User: The site on holo-[acyl-carrier-protein] synthase from unclassified Pelagibacteraceae mixes oily and aromatic side chains with charged ones. How can a nanobody cover the first kind without leaving the second short of partners?

The target, possibly one domain of the enzyme: MIIGHGIDLLEIKRVSDIYQKFNDTFVYKYFALDKIDKITPKILSNNFAIKEAFSKSLGLGFRAPCFPKDISVQRDKMGKPEIFPKNELNEYMKEKFGNFLIHVSLSDTKKYSIASVIIEKT

The starting nanobody: QVQLVESGGGLVQAGGSLRLSCAASGANSRIQQMTWFRQAPGKEREFVAAVNTGDGDITYLPSVKGRFTISRDNAKNTVYLQMSSLKPEDTAVYYCGGSRHYWPPLREEEIYWGQGTQVTVSS

Folding the sequences together gives this model.
Amino acid sequence: MIIGHGIDLLEIKRVSDIYQKFNDTFVYKYFALDKIDKITPKILSNNFAIKEAFSKSLGLGFRAPCFPKDISVQRDKMGKPEIFPKNELNEYMKEKFGNFLIHVSLSDTKKYSIASVIIEKT
Amino acid sequence: QVQLVESGGGLVQAGGSLRLSCAASGANSRIQQMTWFRQAPGKEREFVAAVNTGDGDITYLPSVKGRFTISRDNAKNTVYLQMSSLKPEDTAVYYCGGSRHYWPPLREEEIYWGQGTQVTVSS
Repeated sequence: MIIGHGIDLLEIKRVSDIYQKFNDTFVYKYFALDKIDKITPKILSNNFAIKEAFSKSLGLGFRAPCFPKDISVQRDKMGKPEIFPKNELNEYMKEKFGNFLIHVSLSDTKKYSIASVIIEKT
Repeated sequence: QVQLVESGGGLVQAGGSLRLSCAASGANSRIQQMTWFRQAPGKEREFVAAVNTGDGDITYLPSVKGRFTISRDNAKNTVYLQMSSLKPEDTAVYYCGGSRHYWPPLREEEIYWGQGTQVTVSS
């Protein structure tokens, strides 16, 4: 059963401009739990779009307990993005949904990132 | 309807202080951040500060950190920007905003704007 679906479209230049001004503050706000080997505007934009789409799939946006710093975005060995809810967000989802799967799809161009997240109850 | 009304702008000499106020009305549970932006003549609008309406987390533009303080009075549904050690380059129209996104600079089209208040810092 599908619990929710979220999509987000993001202009990479906006992320680049913000990273240039805020540097570590921006990275800490959104990507604290992400294990980013090389920080680039594209990877930051991609991970931000994934987190935003995820927050929409819950119907919460970035409201308690769903904060960007509690959403870990990782890549598997094939490069496929995965979401791991952490801390209070993880506890919330377990209590509300029990067992669930999170499906992530990502596409990008030179200018844009787009992410889709589907959450299903199992 | 979310409505935002700024006040407290004016003329001040360099090194001086001003306190801006923003009264918010029209409840909207989707507002995640109360924010201040500013726009100097001939420049793009620039993020200044934000406070998260849920956890109270605060973010500042690096060039104003330590000089400006954002605060919020939940009982009055009002946000403040205390500005000190003002410089001529702080001269701008200051806009209060209610943002539906956690990081307002990334989604300016999702901000409910006030009409702005002029701040002028003379040499």

Expert: We can compare each mutant with the parent sequence, meaning the best design so far. All structures and binding effects here come from computation, not experiment. Numbering runs sequentially along each chain, without an antibody scheme.

User: What does Y102W in the nanobody's CDR3 do?

Expert: It is predicted to weaken binding. The tyrosine rests against target Y30, F62, F67 and P68. Tryptophan keeps all of these and adds a hydrogen bond to Y30, so the contacts don't explain the loss.

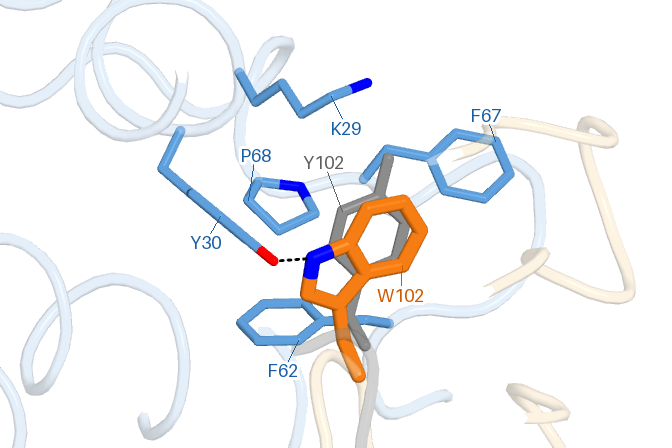
Y102W beside target Y30, F62, F67 and P68, with the old side chain gray, the new one orange and target residues blue. Each close-up shows one of several predicted models, with close polar atoms joined by dashes; the text follows the consensus of the predictions, so the two can differ.

User: And E108D, further along that loop?

Expert: This mutant is predicted to bind worse. The glutamate only grazes target R14, and aspartate keeps its charge on a shorter side chain. The mutant's placement is uncertain, leaving the cause unclear.

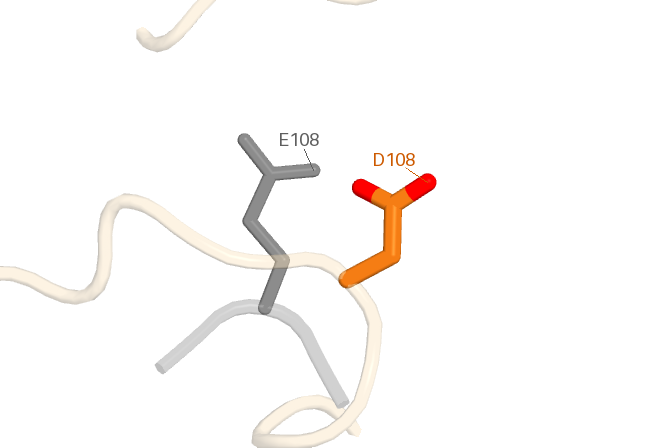
E108D laid onto the parent's pose, with no target residue near enough to draw.

User: What about Q32A in CDR1?

Expert: By the model, it is far less likely to bind. Glutamine lies against target F62 and R63. Alanine probably cannot reach them, though there is no reliable pose to confirm that.

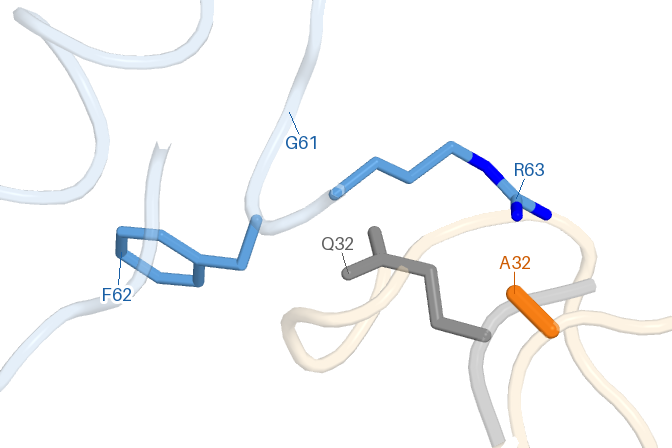
Q32A laid onto the parent's pose, near target G61, F62 and R63.

User: Suppose we combine S29N in CDR1, I58P in CDR2 and R107Y in CDR3?

Expert: Predicted binding weakens greatly, with no dependable pose. Binder S29 and I58 only brush target R63 and K29, respectively. R107 forms a salt bridge with target D8 and a hydrogen bond to the L9 backbone, although it sits near the like charge of R14. Tyrosine cannot supply that bridge, but proline also constrains the backbone, and the effects can't be separated.

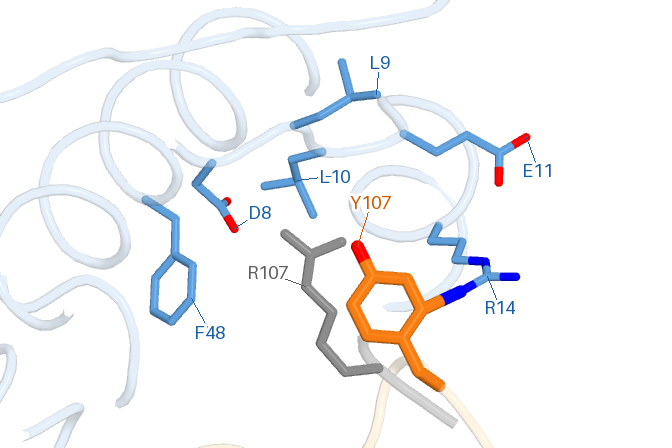
R107Y near target D8, L9 and R14.

User: How about S29R, D55M in CDR2 and E109R in CDR3?

Expert: The mutant is predicted to bind far worse. Binder S29 and D55 make only glancing contact with target R63 and F67, whereas E109 forms a salt bridge with target R14. Both new arginines could face positive charges, so repulsion is plausible, but the model cannot place this mutant with confidence.

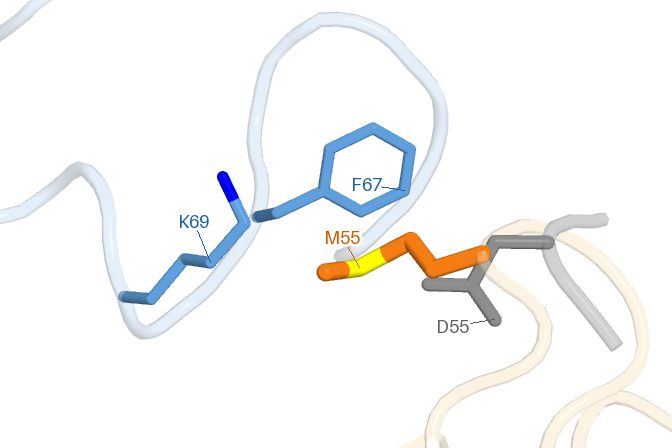
D55M near target F67 and K69.

User: What happens with I31L in CDR1, I58T and H101T in CDR3?

Expert: Binding becomes much less likely, by the model, and no clear pose emerges. Binder I31 has no lasting contact and I58 has very little, while H101 hydrogen-bonds to target E52. Threonine may be too short for that bond, though it isn't tested alone.

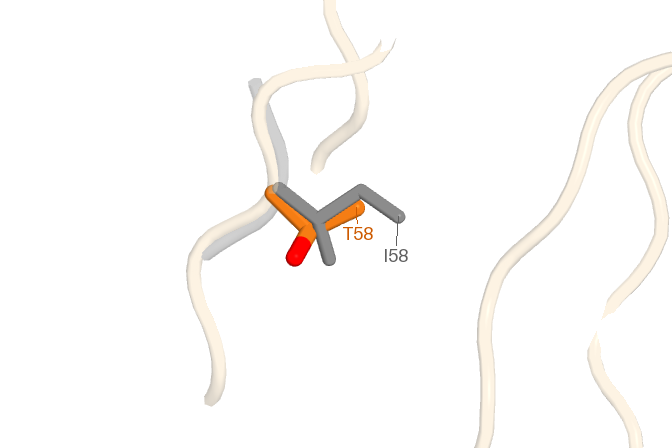
I58T laid onto the parent's pose, with no target residue close enough to show.

User: And I31L with D57G in CDR2 and E109Q?

Expert: These are predicted to weaken binding severely. Binder I31 lies off the interface, but D57 pairs with target K29 and E109 with target R14. Losing both negative charges is a likely cause, though the mutant's position is unresolved.

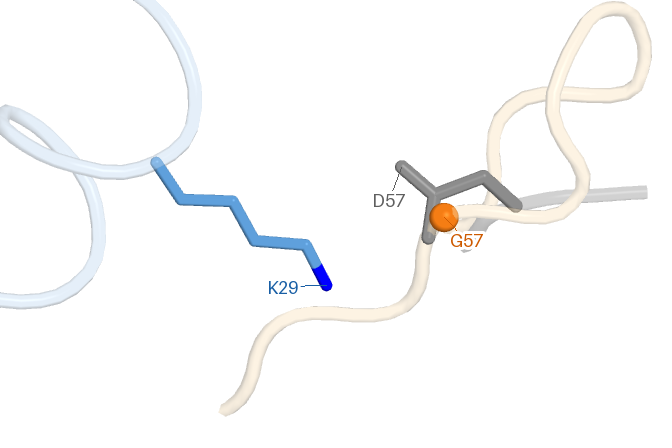
D57G beside target K29.

User: What does E109D do alone?

Expert: It is predicted to bind much worse, with no trustworthy pose. Aspartate keeps the charge but is one carbon shorter, which suggests that the salt bridge to target R14 depends on glutamate's reach.

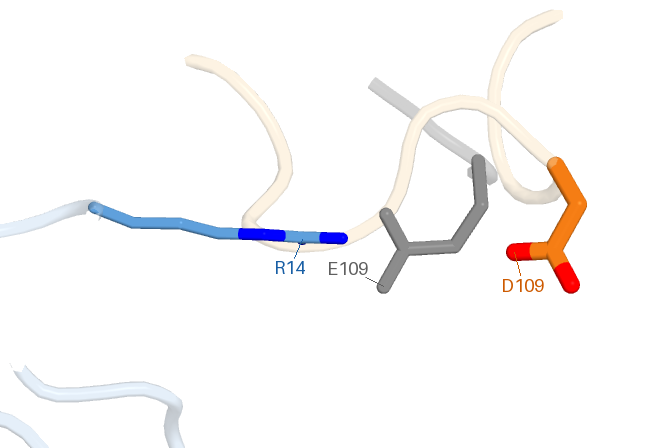
E109D laid onto the parent's pose, beside target R14.

User: What about I31F?

Expert: The model makes it less likely to bind. The isoleucine has no stable target contact, and the mutant's placement is doubtful. A bulky ring might disturb CDR1, but the contacts offer no explanation.

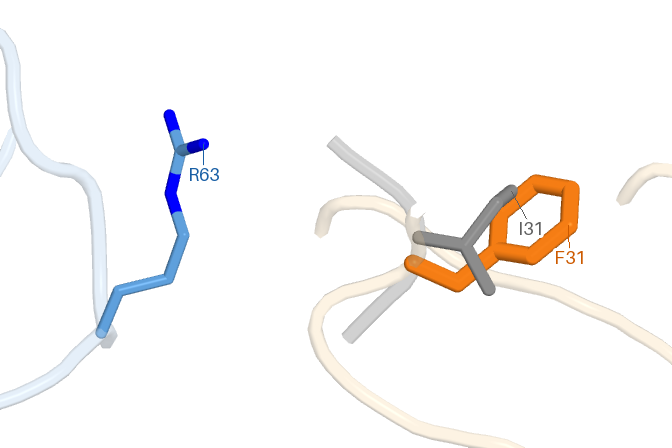
I31F near target R63.

User: And Y102K?

Expert: Predicted binding is far weaker. Lysine replaces a ring lying among target Y30, F62, F67 and P68 with a flexible, charged chain. That probably suits the largely nonpolar patch poorly, although no firm pose is found.

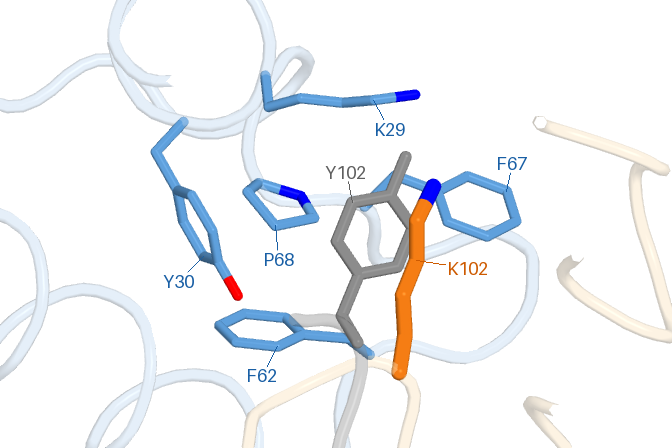
Y102K laid onto the parent's pose, among target Y30, F62, F67 and P68.

User: What comes of S29W, I31L and P105L in CDR3?

Expert: This mutant is predicted to bind better, and it becomes the parent sequence. Binder P105 touches only target I18. Leucine keeps that contact, reaches F26 and Y30, and makes a backbone hydrogen bond to Y30, plausibly helped by the backbone NH that proline lacks. Binder W29 gives up serine's faint contact with target R63, and L31 stays clear of the interface.

The pose also shifts. Binder F47 moves from target F22 to F26, T59 trades its hydrogen bond to target K29 for contact with F26, D55 settles against target F67, and H101 loses its bond to target E52. Better coverage of the oily surface is a reasonable explanation, but no single substitution can be credited.

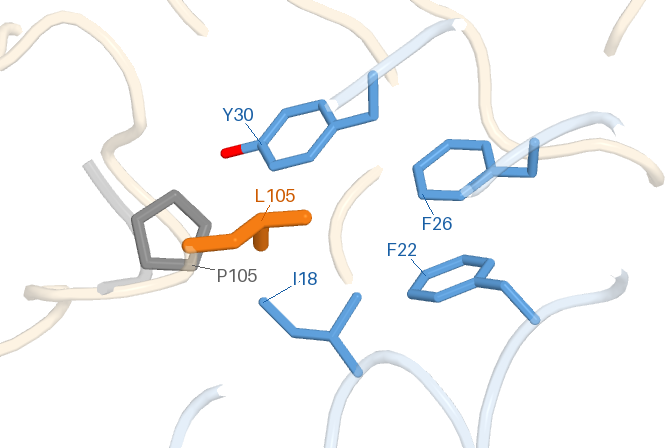
P105L among target I18, F22, F26 and Y30.

User: From that parent, what do Q32Y, L105F and E109G do?

Expert: They are predicted to weaken binding sharply, and the pose becomes uncertain. Binder Q32 now only skims target F62 and R63. Phenylalanine may not fit leucine's place against target I18, F26 and Y30, and glycine cannot pair with target R14. Any of the three could contribute.

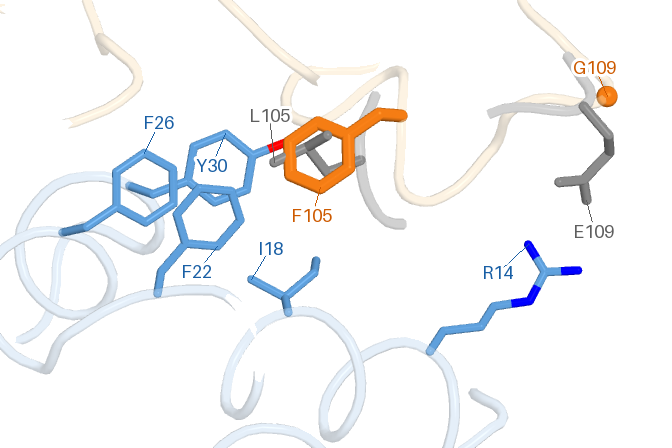
L105F and E109G laid onto the parent's pose, near target R14, I18, F26 and Y30.

User: How about G54S in CDR2, with L105P and L106I?

Expert: That mutant is far less likely to bind, by the model. Binder G54 hardly meets target F67, but L106 nestles among target R14, V15, I18, F31 and F48, with a backbone hydrogen bond to R14. Isoleucine branches nearer the backbone and may fit poorly, while proline presumably gives up L105's added contacts. Without a reliable pose, both ideas are inferences.

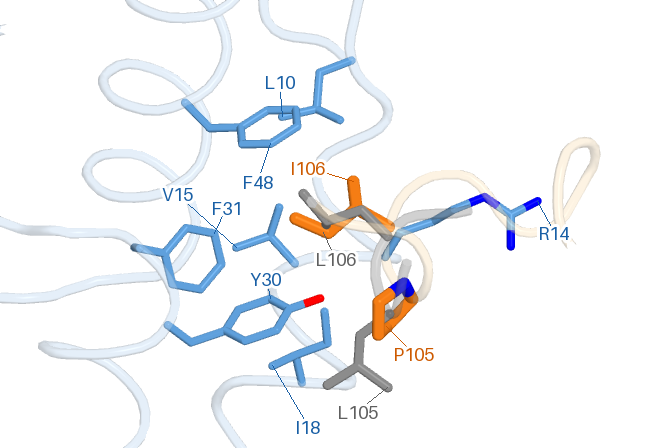
L106I and L105P near target R14, V15, I18, Y30, F31 and F48.

User: And L105K, L106I and E109P?

Expert: Predicted binding is again much worse, with no settled placement. Together they put a charge where L105 meets target I18, F26 and Y30, reshape its neighbor, and remove the partner of target R14. Their individual costs are unknown.

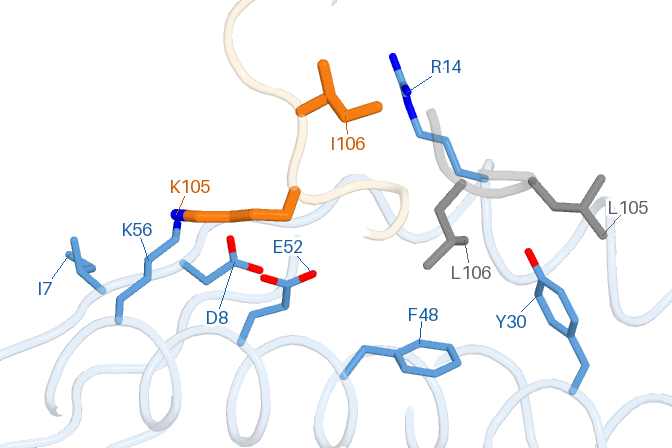
L106I and L105K laid onto the parent's pose, with target D8, R14, Y30, F48 and E52.

User: What about R30Y in CDR1, with L105F and L106I?

Expert: The model predicts a large weakening and cannot position the mutant reliably. Binder R30 scarcely reaches target R63, whereas both leucines are well embedded. Their replacements are still hydrophobic, so shape may matter here, though R30Y could share the blame.

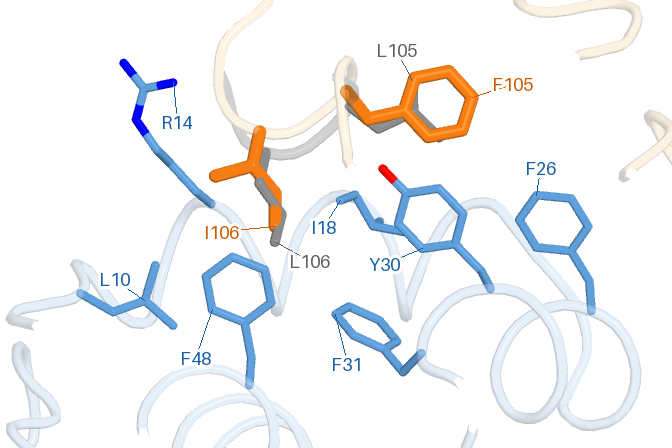
L106I and L105F near target R14, I18, F26, Y30, F31 and F48.

User: And L105N by itself?

Expert: It is predicted to bind far worse. Asparagine is near leucine's size but polar, probably a poor match for target I18, F26 and Y30. Although its pose is unclear, this single substitution shows that the prediction depends heavily on position 105.

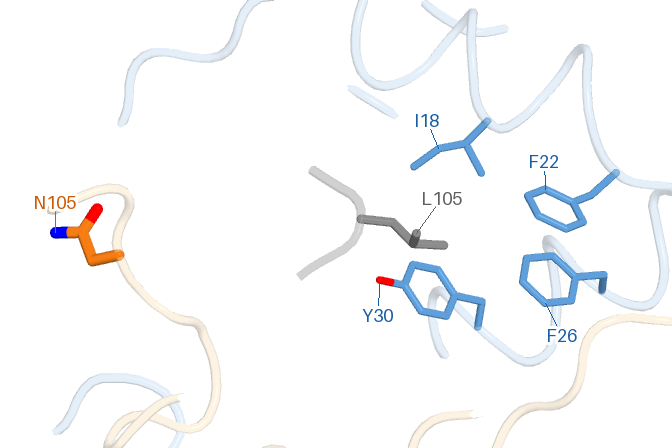
L105N laid onto the parent's pose, among target I18, F22, F26 and Y30.

User: What do R30W, G54A and Y102F do together?

Expert: Predicted binding is about the same, so the parent sequence stays. Binder F102 lies on target F62 and P68 as tyrosine does, suggesting the hydroxyl is dispensable. Binder W30 still just grazes target R63, and A54 loses glycine's slight contact with target F67.

Elsewhere, binder L106 gains contact with target L10, and R107 bonds to the target's L9 backbone. However, binder D55 leaves target F67, D57 and I58 lose their bonds to target K29, and binder K65 approaches that like charge. These changes may cancel.

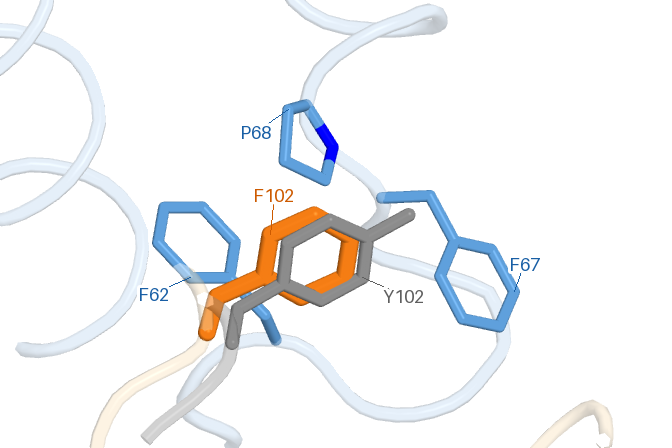
Y102F beside target F62, F67 and P68.

User: And T59H in CDR2?

Expert: It is predicted to strengthen binding and is carried forward. Threonine sits against target F26 and Y30. Histidine leaves F26 but keeps Y30, and it both lies along K29 and hydrogen-bonds to it. Binder F47 also regains contact with target F22. A ring that offers a flat face and a polar nitrogen seems well suited to a lysine beside a tyrosine.

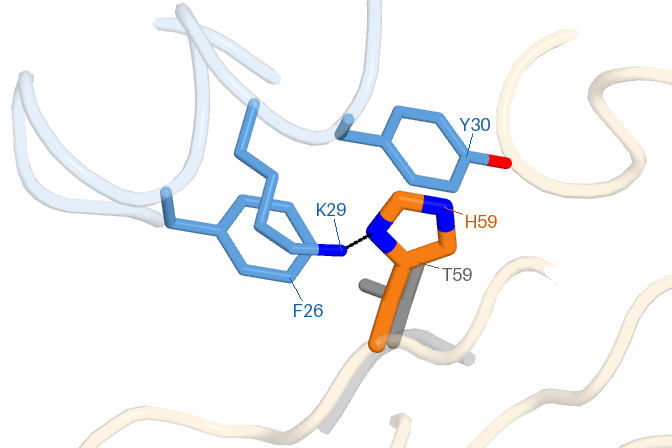
T59H beside target F26, K29 and Y30.

User: Which design is best overall?

Expert: The one carrying S29W, I31L, T59H and P105L. It is predicted to bind far better than the start, with moderate confidence in its interface.

Its sequence: QVQLVESGGGLVQAGGSLRLSCAASGANWRLQQMTWFRQAPGKEREFVAAVNTGDGDIHYLPSVKGRFTISRDNAKNTVYLQMSSLKPEDTAVYYCGGSRHYWPLLREEEIYWGQGTQVTVSS

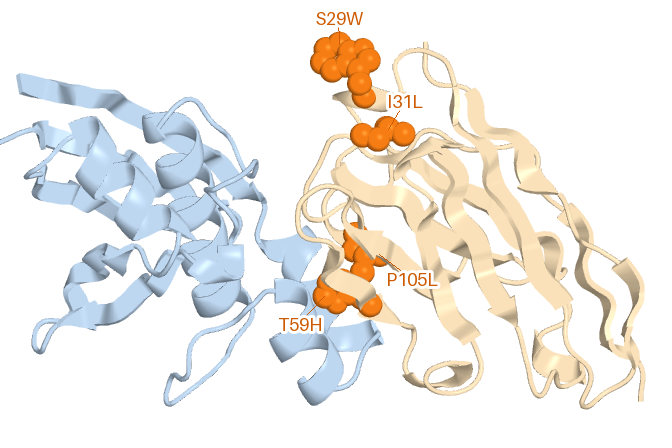
The final complex, with the target pale blue, the nanobody pale orange and side chains that differ from the start as orange spheres.

User: So what does this target want from a binder?

Expert: The predictions favor a hydrophobic center with well-placed polar partners around it. In CDR3, they favor leucine at 105 against target I18, F22, F26 and Y30, and leucine at 106 against V15, I18, F31 and F48. Binder W103 also covers target Y30, F31, F48, F62 and P68, though it is never varied. Position 102 suits tyrosine, or possibly phenylalanine, against target F62 and P68. Framework residues F47, L61 and P62 extend the coverage over target F22 and F26.

At the edges, the predictions favor glutamate at 109 for target R14 and histidine at 59 for target K29, which binder D57 and the I58 backbone also engage. They disfavor asparagine at 105, lysine or tryptophan at 102, shorter acids at 108 or 109, alanine at 32 and phenylalanine at 31. Every combination that replaces either CDR3 leucine also fares far worse in the model, so those two are best kept.